# Mutations in a minibinder against a Halogranum Amphi-Trp protein

The target was an Amphi-Trp domain-containing protein from Halogranum.

Target sequence: MSKVTTLGELDVFDHVRVLLTDDTEIEGRATAIDYVPDERLRLELRPRHSGVRYELSAEHGGSRWSPVRVRRCDTEADAVEWESLGNVGGVSVRPDTSASV

Starting binder: DREDRITIELFEEDGRYYVRLQANGGSRFAAVAEATDFDELREEIRYKMRRFPYDRERFERFMRLADEAEREYRRENR

In silico complex, binder last:
């Protein structure tokens, strides 16, 4: 199952771990999902106890999905700006009750 | 409804309010907004609608449903 399909088929509240291609790890609950097979994916993850948001996105160019790009912002910062963190390398979804508050 | 099924659910957990939004049709859309009061909750819903769907009709439907959920919640907690 592709990374895009795994992410697109999440339910809200699912806890997700994401390893970027540079070995950076992010995690959070899925709080918004917009998935159109063969067209687009957009996903928001929110870590607990944080104003940080991760936005994961990919597009289908007719033959293949693009890499899933990750952006980050902190909505509690003075200026909210989205910064690119790179691409998703791996995804794991954990049972909803195993995530820490 | 112009889309398939749209559902909205308001609930409270651990002192926070949540609105769960779901629409299935040509796309799969699901979201949860959380906040400590209803004004914050409404702003979070606006934020998500700005970041995800650009369809004015979907935006207006979700905002209307959020307003209805707030009114219903306030009636039940009088």
């Amino acid at each position: 199952m592709s990374k895009v399909t795994t992410l697109g088929e999440l339910d809200v509240f699912d806890h997700v771990r994401v390893l970027l291609t540079d070995d950076t790890e992010i995690e959070g609950r899925a709080t918004a999902i917009d998935y159109v097979p063969d067209e687009r994916l957009r996903l928001e993850l929110r870590p607990r106890h944080s104003g940080v948001r991760y936005e994961l996105s990919a597009e289908h160019g007719g033959s293949r999905w693009s890499p899933v790009r990750v952006r980050r912002c902190d909505t509690e910062a003075d200026a909210v700006e989205w910064e690119s963190l790179g691409n998703v390398g791996g995804v794991s979804v954990r049972p909803d009750t195993s995530a820490s508050v | 409804d112009r889309e398939d099924r749209i559902t909205i659910e308001l609930f409270e957990e651990d002192g926070r309010y949540y609105v769960r939004l779901q629409a299935n049709g040509g796309s799969r859309f699901a979201a949860v907004a959380e906040a400590t009061d209803f004004d914050e909750l409404r702003e979070e819903i606006r934020y998500k609608m700005r970041r995800f769907p650009y369809d004015r009709e979907r935006f207006e439907r979700f905002m209307r449903l959020a307003d209805e959920a707030e009114r219903e919640y306030r009636r039940e907690n009088r």

All structures and effects on binding described here were computed, not measured.

## Helix 1 and strand 3

The first candidate carried R51E, in binder helix 1. R51 had formed a salt bridge with target E55, packed against W82 and hydrogen-bonded through its backbone to R42, while lying near the like charges of R42 and R71. The mutant ranked far worse than the starting design, which remained the incumbent. It could not be placed reliably on the target. Reversing the charge probably turned attraction to E55 into repulsion, outweighing any benefit from the nearby arginines.

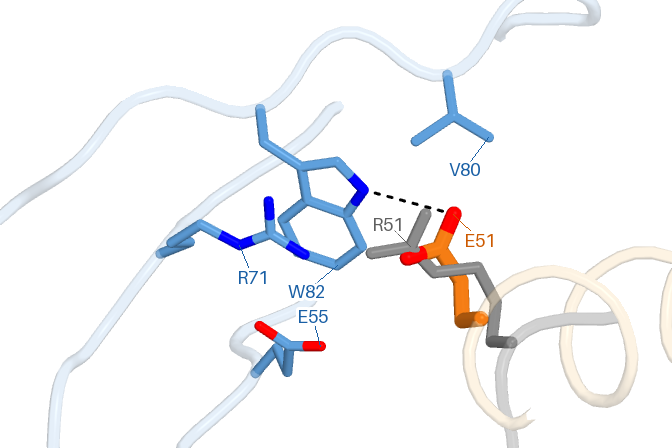
R51E near target E55, R71 and W82, with the old side chain in gray, the new one in orange and target residues in blue. In every panel, a dashed line is a polar contact in that particular model; the text follows the consensus of the predictions, so the two can differ.

R28D and F29I were tested together in strand 3. R28 had hydrogen-bonded to the backbone of target G8 and L10, formed a salt bridge with D11 and paired its backbone with Y35; F29 had rested on D34. The pair was expected to hurt binding and was dropped. No dependable pose emerged. Aspartate cannot donate arginine's side-chain hydrogen bonds and might repel D11, although F29I may also have contributed.

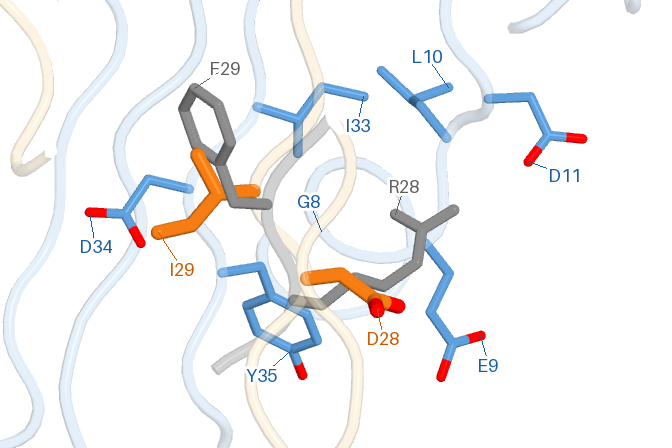
R28D and F29I beside target G8, L10, D11, D34 and Y35.

## The loop after helix 1 and its neighbours

Y54H replaced a binder loop residue that had no persistent target contact. By the model, this candidate was more likely to bind, and it became the incumbent. H54 made no lasting contact either, so the contacts did not explain the gain.

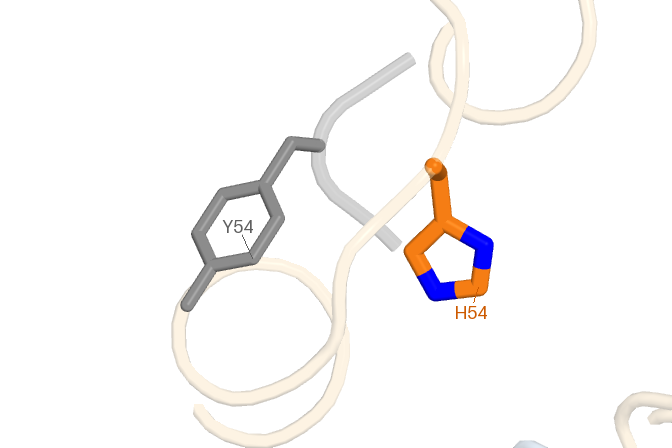
Y54H, with the old binder laid onto the new pose and no target residue close enough to draw.

The next candidate combined V32A in strand 3 with K48Q in helix 1. V32 had packed on target F13 and T31 and paired with the T31 backbone. K48 had formed a salt bridge with target E44, close to the like charge of R53. The combination ranked worse and was rejected. A32 kept the backbone pairing and touched target V12 and F13, but Q48 only grazed the target. Binder Y47 gained a hydrogen bond to target E44, while binder F52 stopped packing on that residue. Either the lost salt bridge or the smaller side chain at 32 could have been responsible.

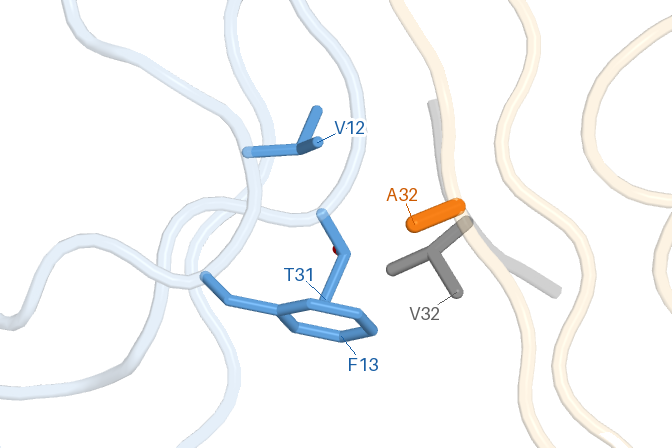
V32A against target V12, F13 and T31.

D55N removed a charge from a binder loop position with no regular target partner. The ranking was essentially unchanged, and the incumbent stayed. N55 formed a hydrogen bond to target D34, but this added contact brought no evident advantage.

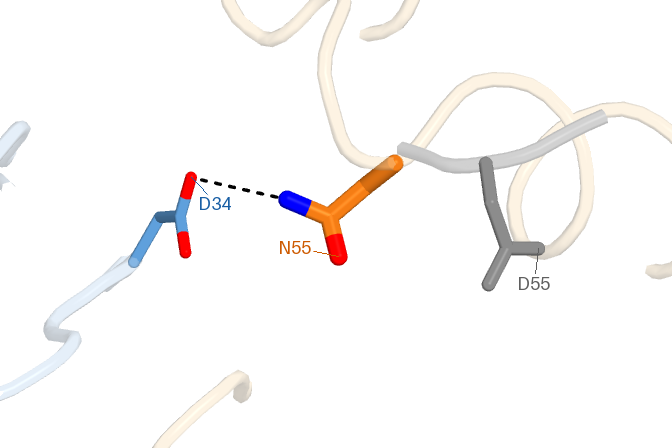
D55N near target D34, with the old binder laid onto the new pose.

R51Y put an aromatic ring in place of the arginine that paired with target E55 and lay against W82. The model judged this candidate much less likely to bind, and it was discarded. Y51 preserved the backbone bond to R42 and packed on both E55 and W82, but could form no salt bridge. Packing alone apparently could not substitute for arginine's charged group.

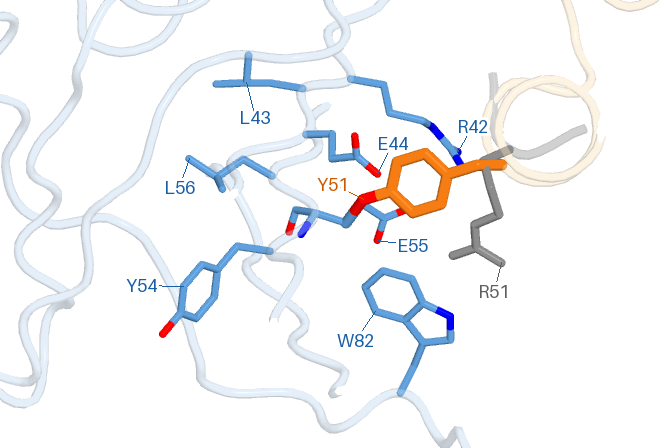
R51Y among target R42, E44, E55 and W82.

F29Y and F52Y each added a hydroxyl to a binder ring. F29 had contacted target D34, and F52, in the loop, had spread across A32, D34, R42, L43 and E44. Together they ranked worse, so both phenylalanines stayed. Y29 still lay on D34, whereas Y52 traded packing on target L43 and E44 for a hydrogen bond to the E44 backbone. Among other shifts, binder R28 lost its bond to G8 and binder E13 gained a salt bridge with target R48. The polar tip may have seated ring 52 less well, but its effect was not isolated.

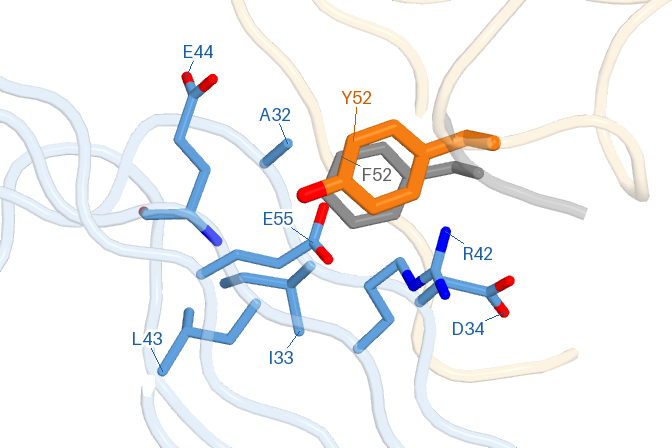
F52Y against target A32, D34, R42, L43 and E44.

Y47N and R51K both altered helix 1, where Y47 had packed on target R53 and R51 had engaged E55 and W82. This candidate was expected to hurt binding severely and was not kept. The pose shifted: N47 had no stable partner, K51 paired with target E44 instead of E55, and the binder's own E44 lost its salt bridge to target R53. The two original side chains may jointly have held the helix in position.

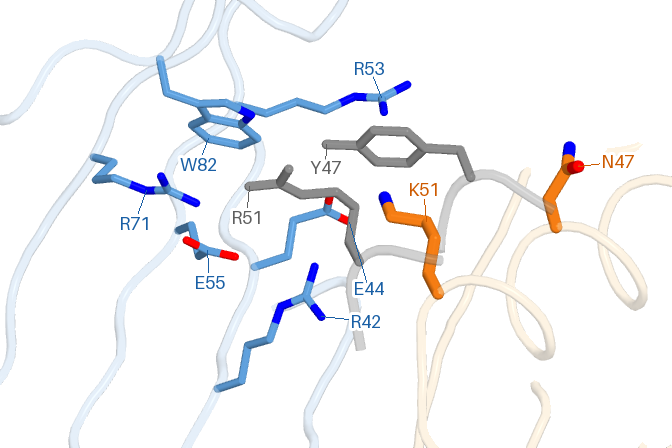
R51K and Y47N near target E44, R53, E55 and W82.

## The strand edge

R28K and A31K introduced lysines into strand 3. R28 had bound the target loop around L10 and D11, and A31 had sat against target A32. The candidate ranked far below the incumbent and was set aside. Its position on the target was uncertain. Lysine retained the charge at 28 but added considerable length at 31, where it may have obstructed strand pairing.

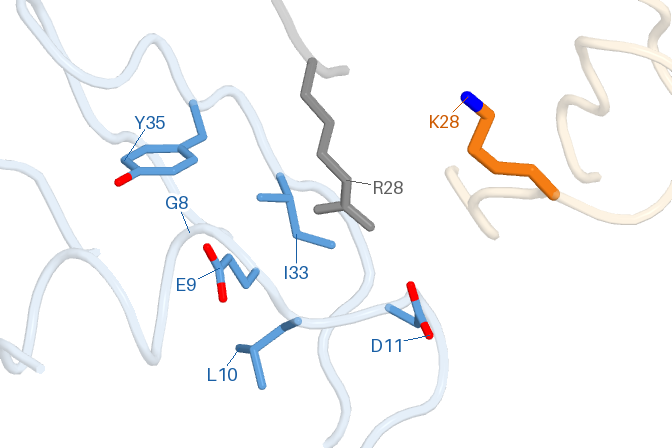
R28K near target G8, L10, D11 and Y35, with the variant laid onto the earlier design's pose.

D1S changed the binder's first residue, which had no sustained target contact, and A30L enlarged a strand 3 residue that had paired with target I33 through its backbone. The pair was expected to help binding, and both mutations joined Y54H in the incumbent. L30 kept the pairing and added packing on I33, while S1 remained unengaged. Binder R20 gained a salt bridge with target D11, and R51 lost its backbone bond to R42. Hydrophobic contact with I33 was a plausible source of the gain, though neither mutation was tested alone.

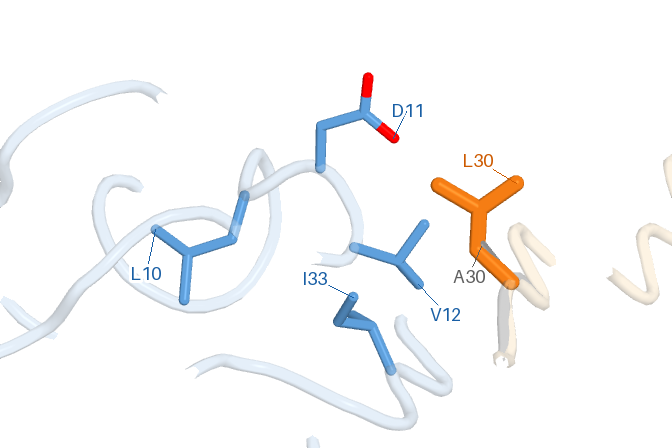
A30L beside target L10, D11, V12 and I33.

## Loops flanking the strand and helix

P53D replaced a binder loop proline that had packed on target D34 and R40. By the model, binding became less likely, and proline was retained. D53 found no consistent partner, even with R40 in the vicinity. The mutation probably gave up both packing and loop rigidity while bringing a negative charge toward D34.

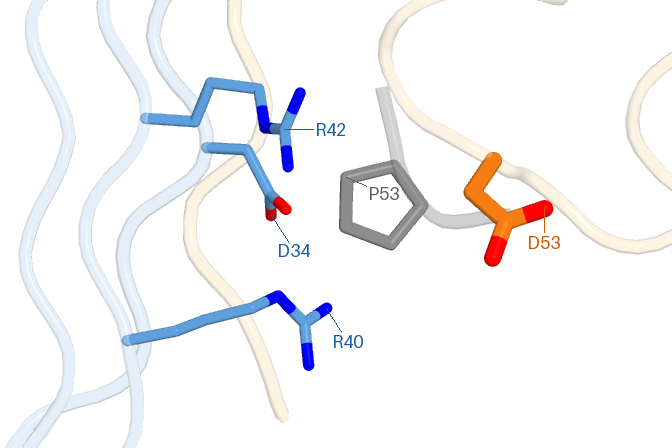
P53D near target D34, R40 and R42.

G26V, in the loop before strand 3, was combined with R51K. G26 had only brushed target V36, while R51 still engaged E55 and W82. This candidate ranked worse and was not adopted. V26 remained marginal, K51 kept both the salt bridge and the W82 contact, and binder P53 lost its packing on R40. Lysine may have been an imperfect stand-in for arginine's broad, flat guanidinium group, or valine may have strained a loop suited to glycine.

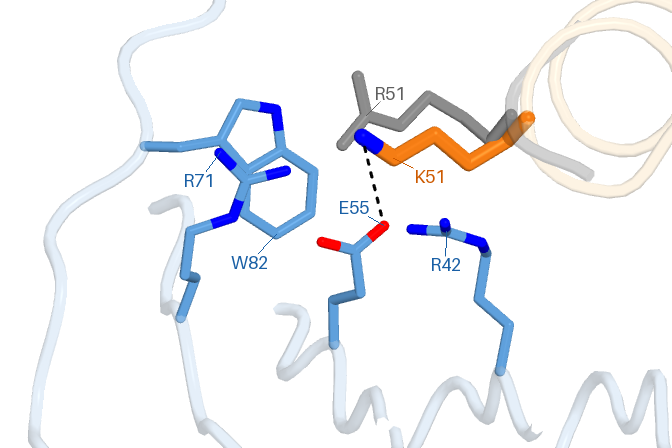
R51K among target R42, E55, R71 and W82.

## Side chains along strand 3

E13F in strand 1 was paired with A31H. Binder E13 had made only glancing contact with target A99, and A31 had packed on A32. The mutant was far less likely to bind, by the model, and the incumbent stood. No trustworthy pose was obtained. As with A31K, crowding at 31 was a possible cause, although a second mutation again confounded the comparison.

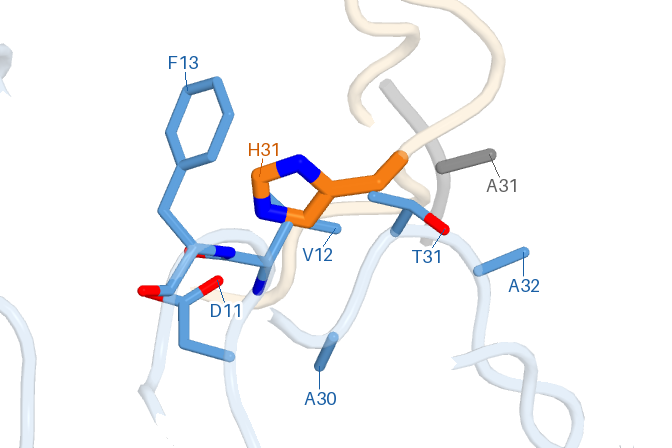
A31H near target T31 and A32, with the variant laid onto the earlier design's pose.

A31Y changed only the small binder residue lying against target A32. It ranked far worse and was rejected. Y31 still touched A32, and binder S27, R28 and K48 gained packing, but F52 lost target L43 and P53 lost D34 and R40. The ring seemed to dislodge the binder loop, consistent with the poor results of the other candidates that enlarged position 31.

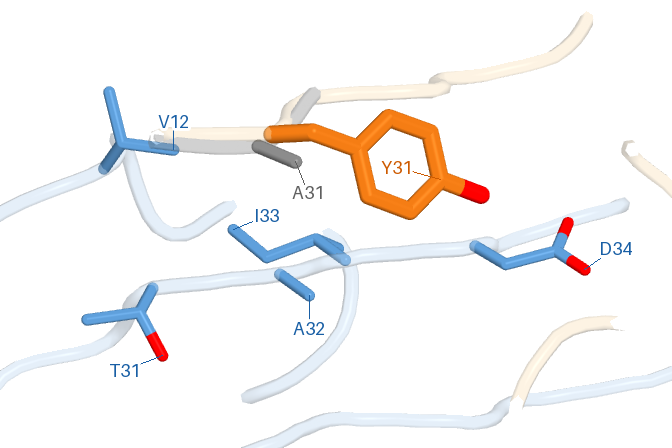
A31Y beside target T31, A32, I33 and D34.

R28K returned alongside V32M. In this incumbent, R28 bonded to the backbone of target G8, L10 and Y35 and packed on E9, while V32 contacted V12, F13 and T31. The pair was expected neither to help nor to hurt, and was not carried forward. K28 retained the hydrogen bonds without the E9 packing. M32 kept V12, F13 and the backbone pairing, though not the T31 packing, and binder L30 gained contacts with D11 and V12. This tolerance pointed to A31K as the likelier cause of the earlier R28K/A31K result.

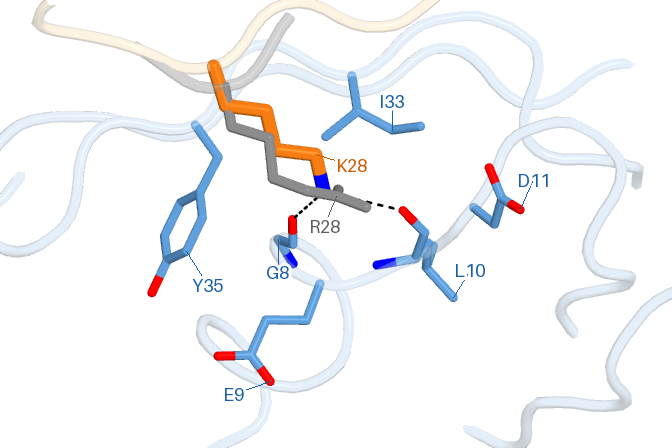
R28K beside target G8, E9, L10 and Y35.

## Peripheral positions and the helix 1 face

R2P, near the binder's N terminus, and L65G, in helix 2, replaced residues without persistent target contacts. The candidate ranked better and became the incumbent. Neither new residue engaged the target, leaving the gain unexplained by contacts. Glycine usually destabilizes helices, so this result offered no general rule.

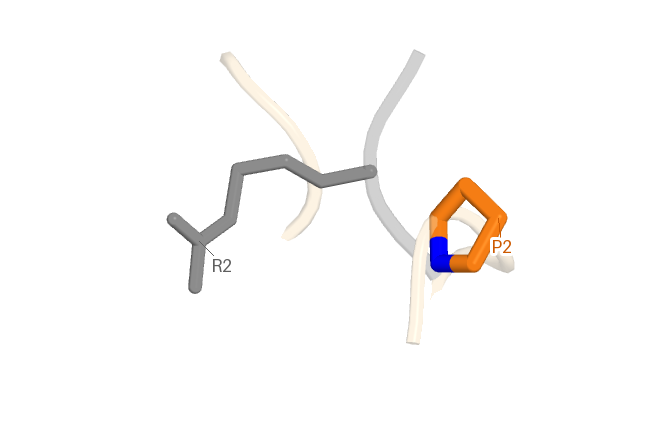
R2P, with no target residue close enough to draw.

L10F changed a binder strand 1 residue with no regular target contact, while K48L removed the lysine paired with target E44. These mutations were expected to hurt binding, and neither was kept. F10 stayed off the interface and L48 scarcely reached target A32. Binder S27, Y47 and H54 gained packing, but F52 lost target E44 and P53 lost D34. Together with the K48Q candidate, this suggested a role for the salt bridge, though neither test isolated position 48.

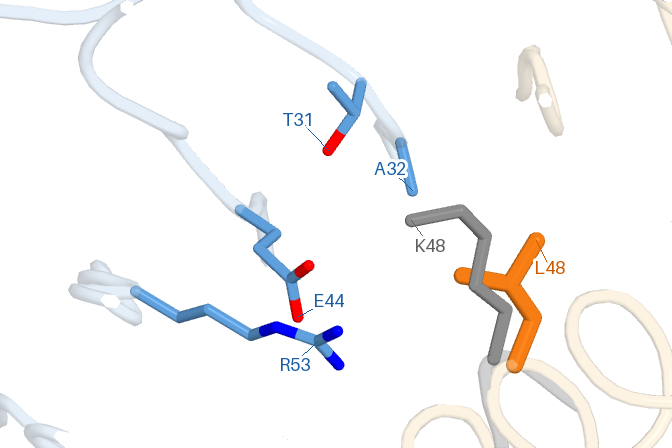
K48L near target T31, A32, E44 and R53.

D55N was tested again on the updated incumbent, where D55 still lacked a target partner. By the model, it was about as likely to bind, so aspartate stayed. This time N55 made no lasting contact, suggesting that its earlier hydrogen bond to D34 was incidental.

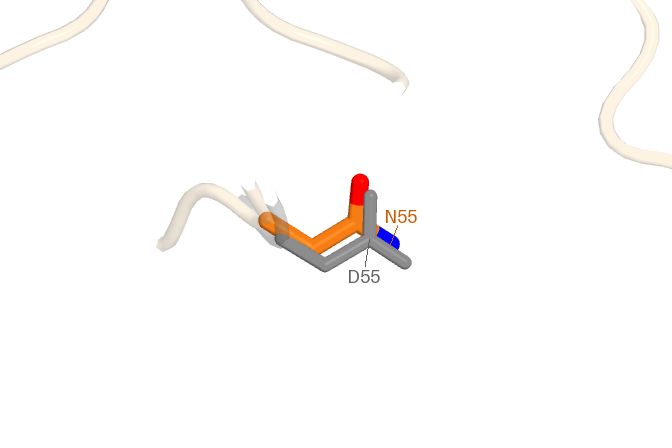
D55N, with no target residue close enough to draw.

V32I and R51I altered the binder residues contacting target V12, F13 and T31, and target E55 and W82, respectively. The combination ranked far worse and was dropped. I32 preserved valine's contacts. I51 packed on W82 and regained the backbone bond to R42 but lacked the E55 salt bridge, and binder P53 lost D34 and R40. Given the single mutations at 51, removing arginine was the more probable cause.

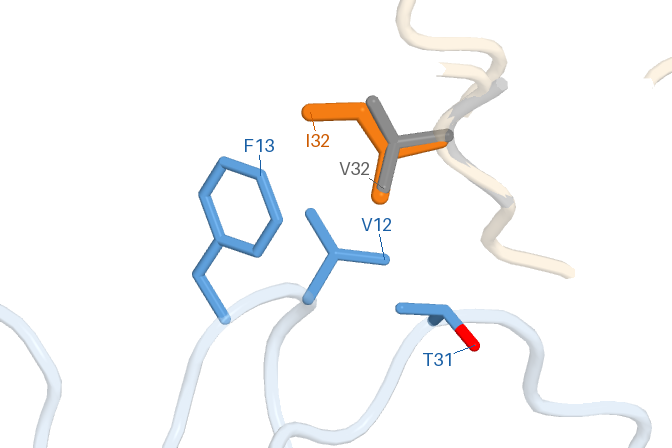
V32I against target V12, F13 and T31.

## The resulting interface

The best design carried D1S, R2P, A30L, Y54H and L65G. It ranked far better than the start, and its interface was predicted with confidence.

Final binder: SPEDRITIELFEEDGRYYVRLQANGGSRFLAVAEATDFDELREEIRYKMRRFPHDRERFERFMRGADEAEREYRRENR

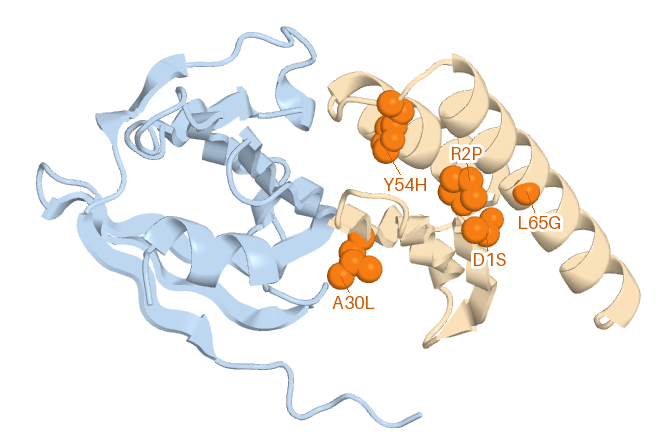
The final complex, with the target in pale blue, the binder in pale orange and side chains that differ from the start as orange spheres.

The predictions favored a binder strand paired with the target's edge through backbone bonds from 28 to Y35, 30 to I33 and 32 to T31. Along it, they favored arginine, or possibly lysine, at 28 for the backbone of G8 and L10, leucine at 30, a small alanine at 31, and valine or a similar hydrophobic residue at 32 for V12 and F13. Binder Y18 also covered F13, and F29 rested on D34.

On helix 1, the clearest predicted preference was for arginine at 51, between target E55 and W82. With less direct evidence, the model favored K48 opposite target E44 and Y47 against R53, while binder E44 paired with target R46 and R53. In the following loop, it favored F52 across the target surface from A32 to E44 and P53 against D34 and R40. The changes to avoid, on these predictions, were bulk at 31, any tested replacement of R51, aspartate at 53 and, less certainly, an acid at 28 or a neutral residue at 48.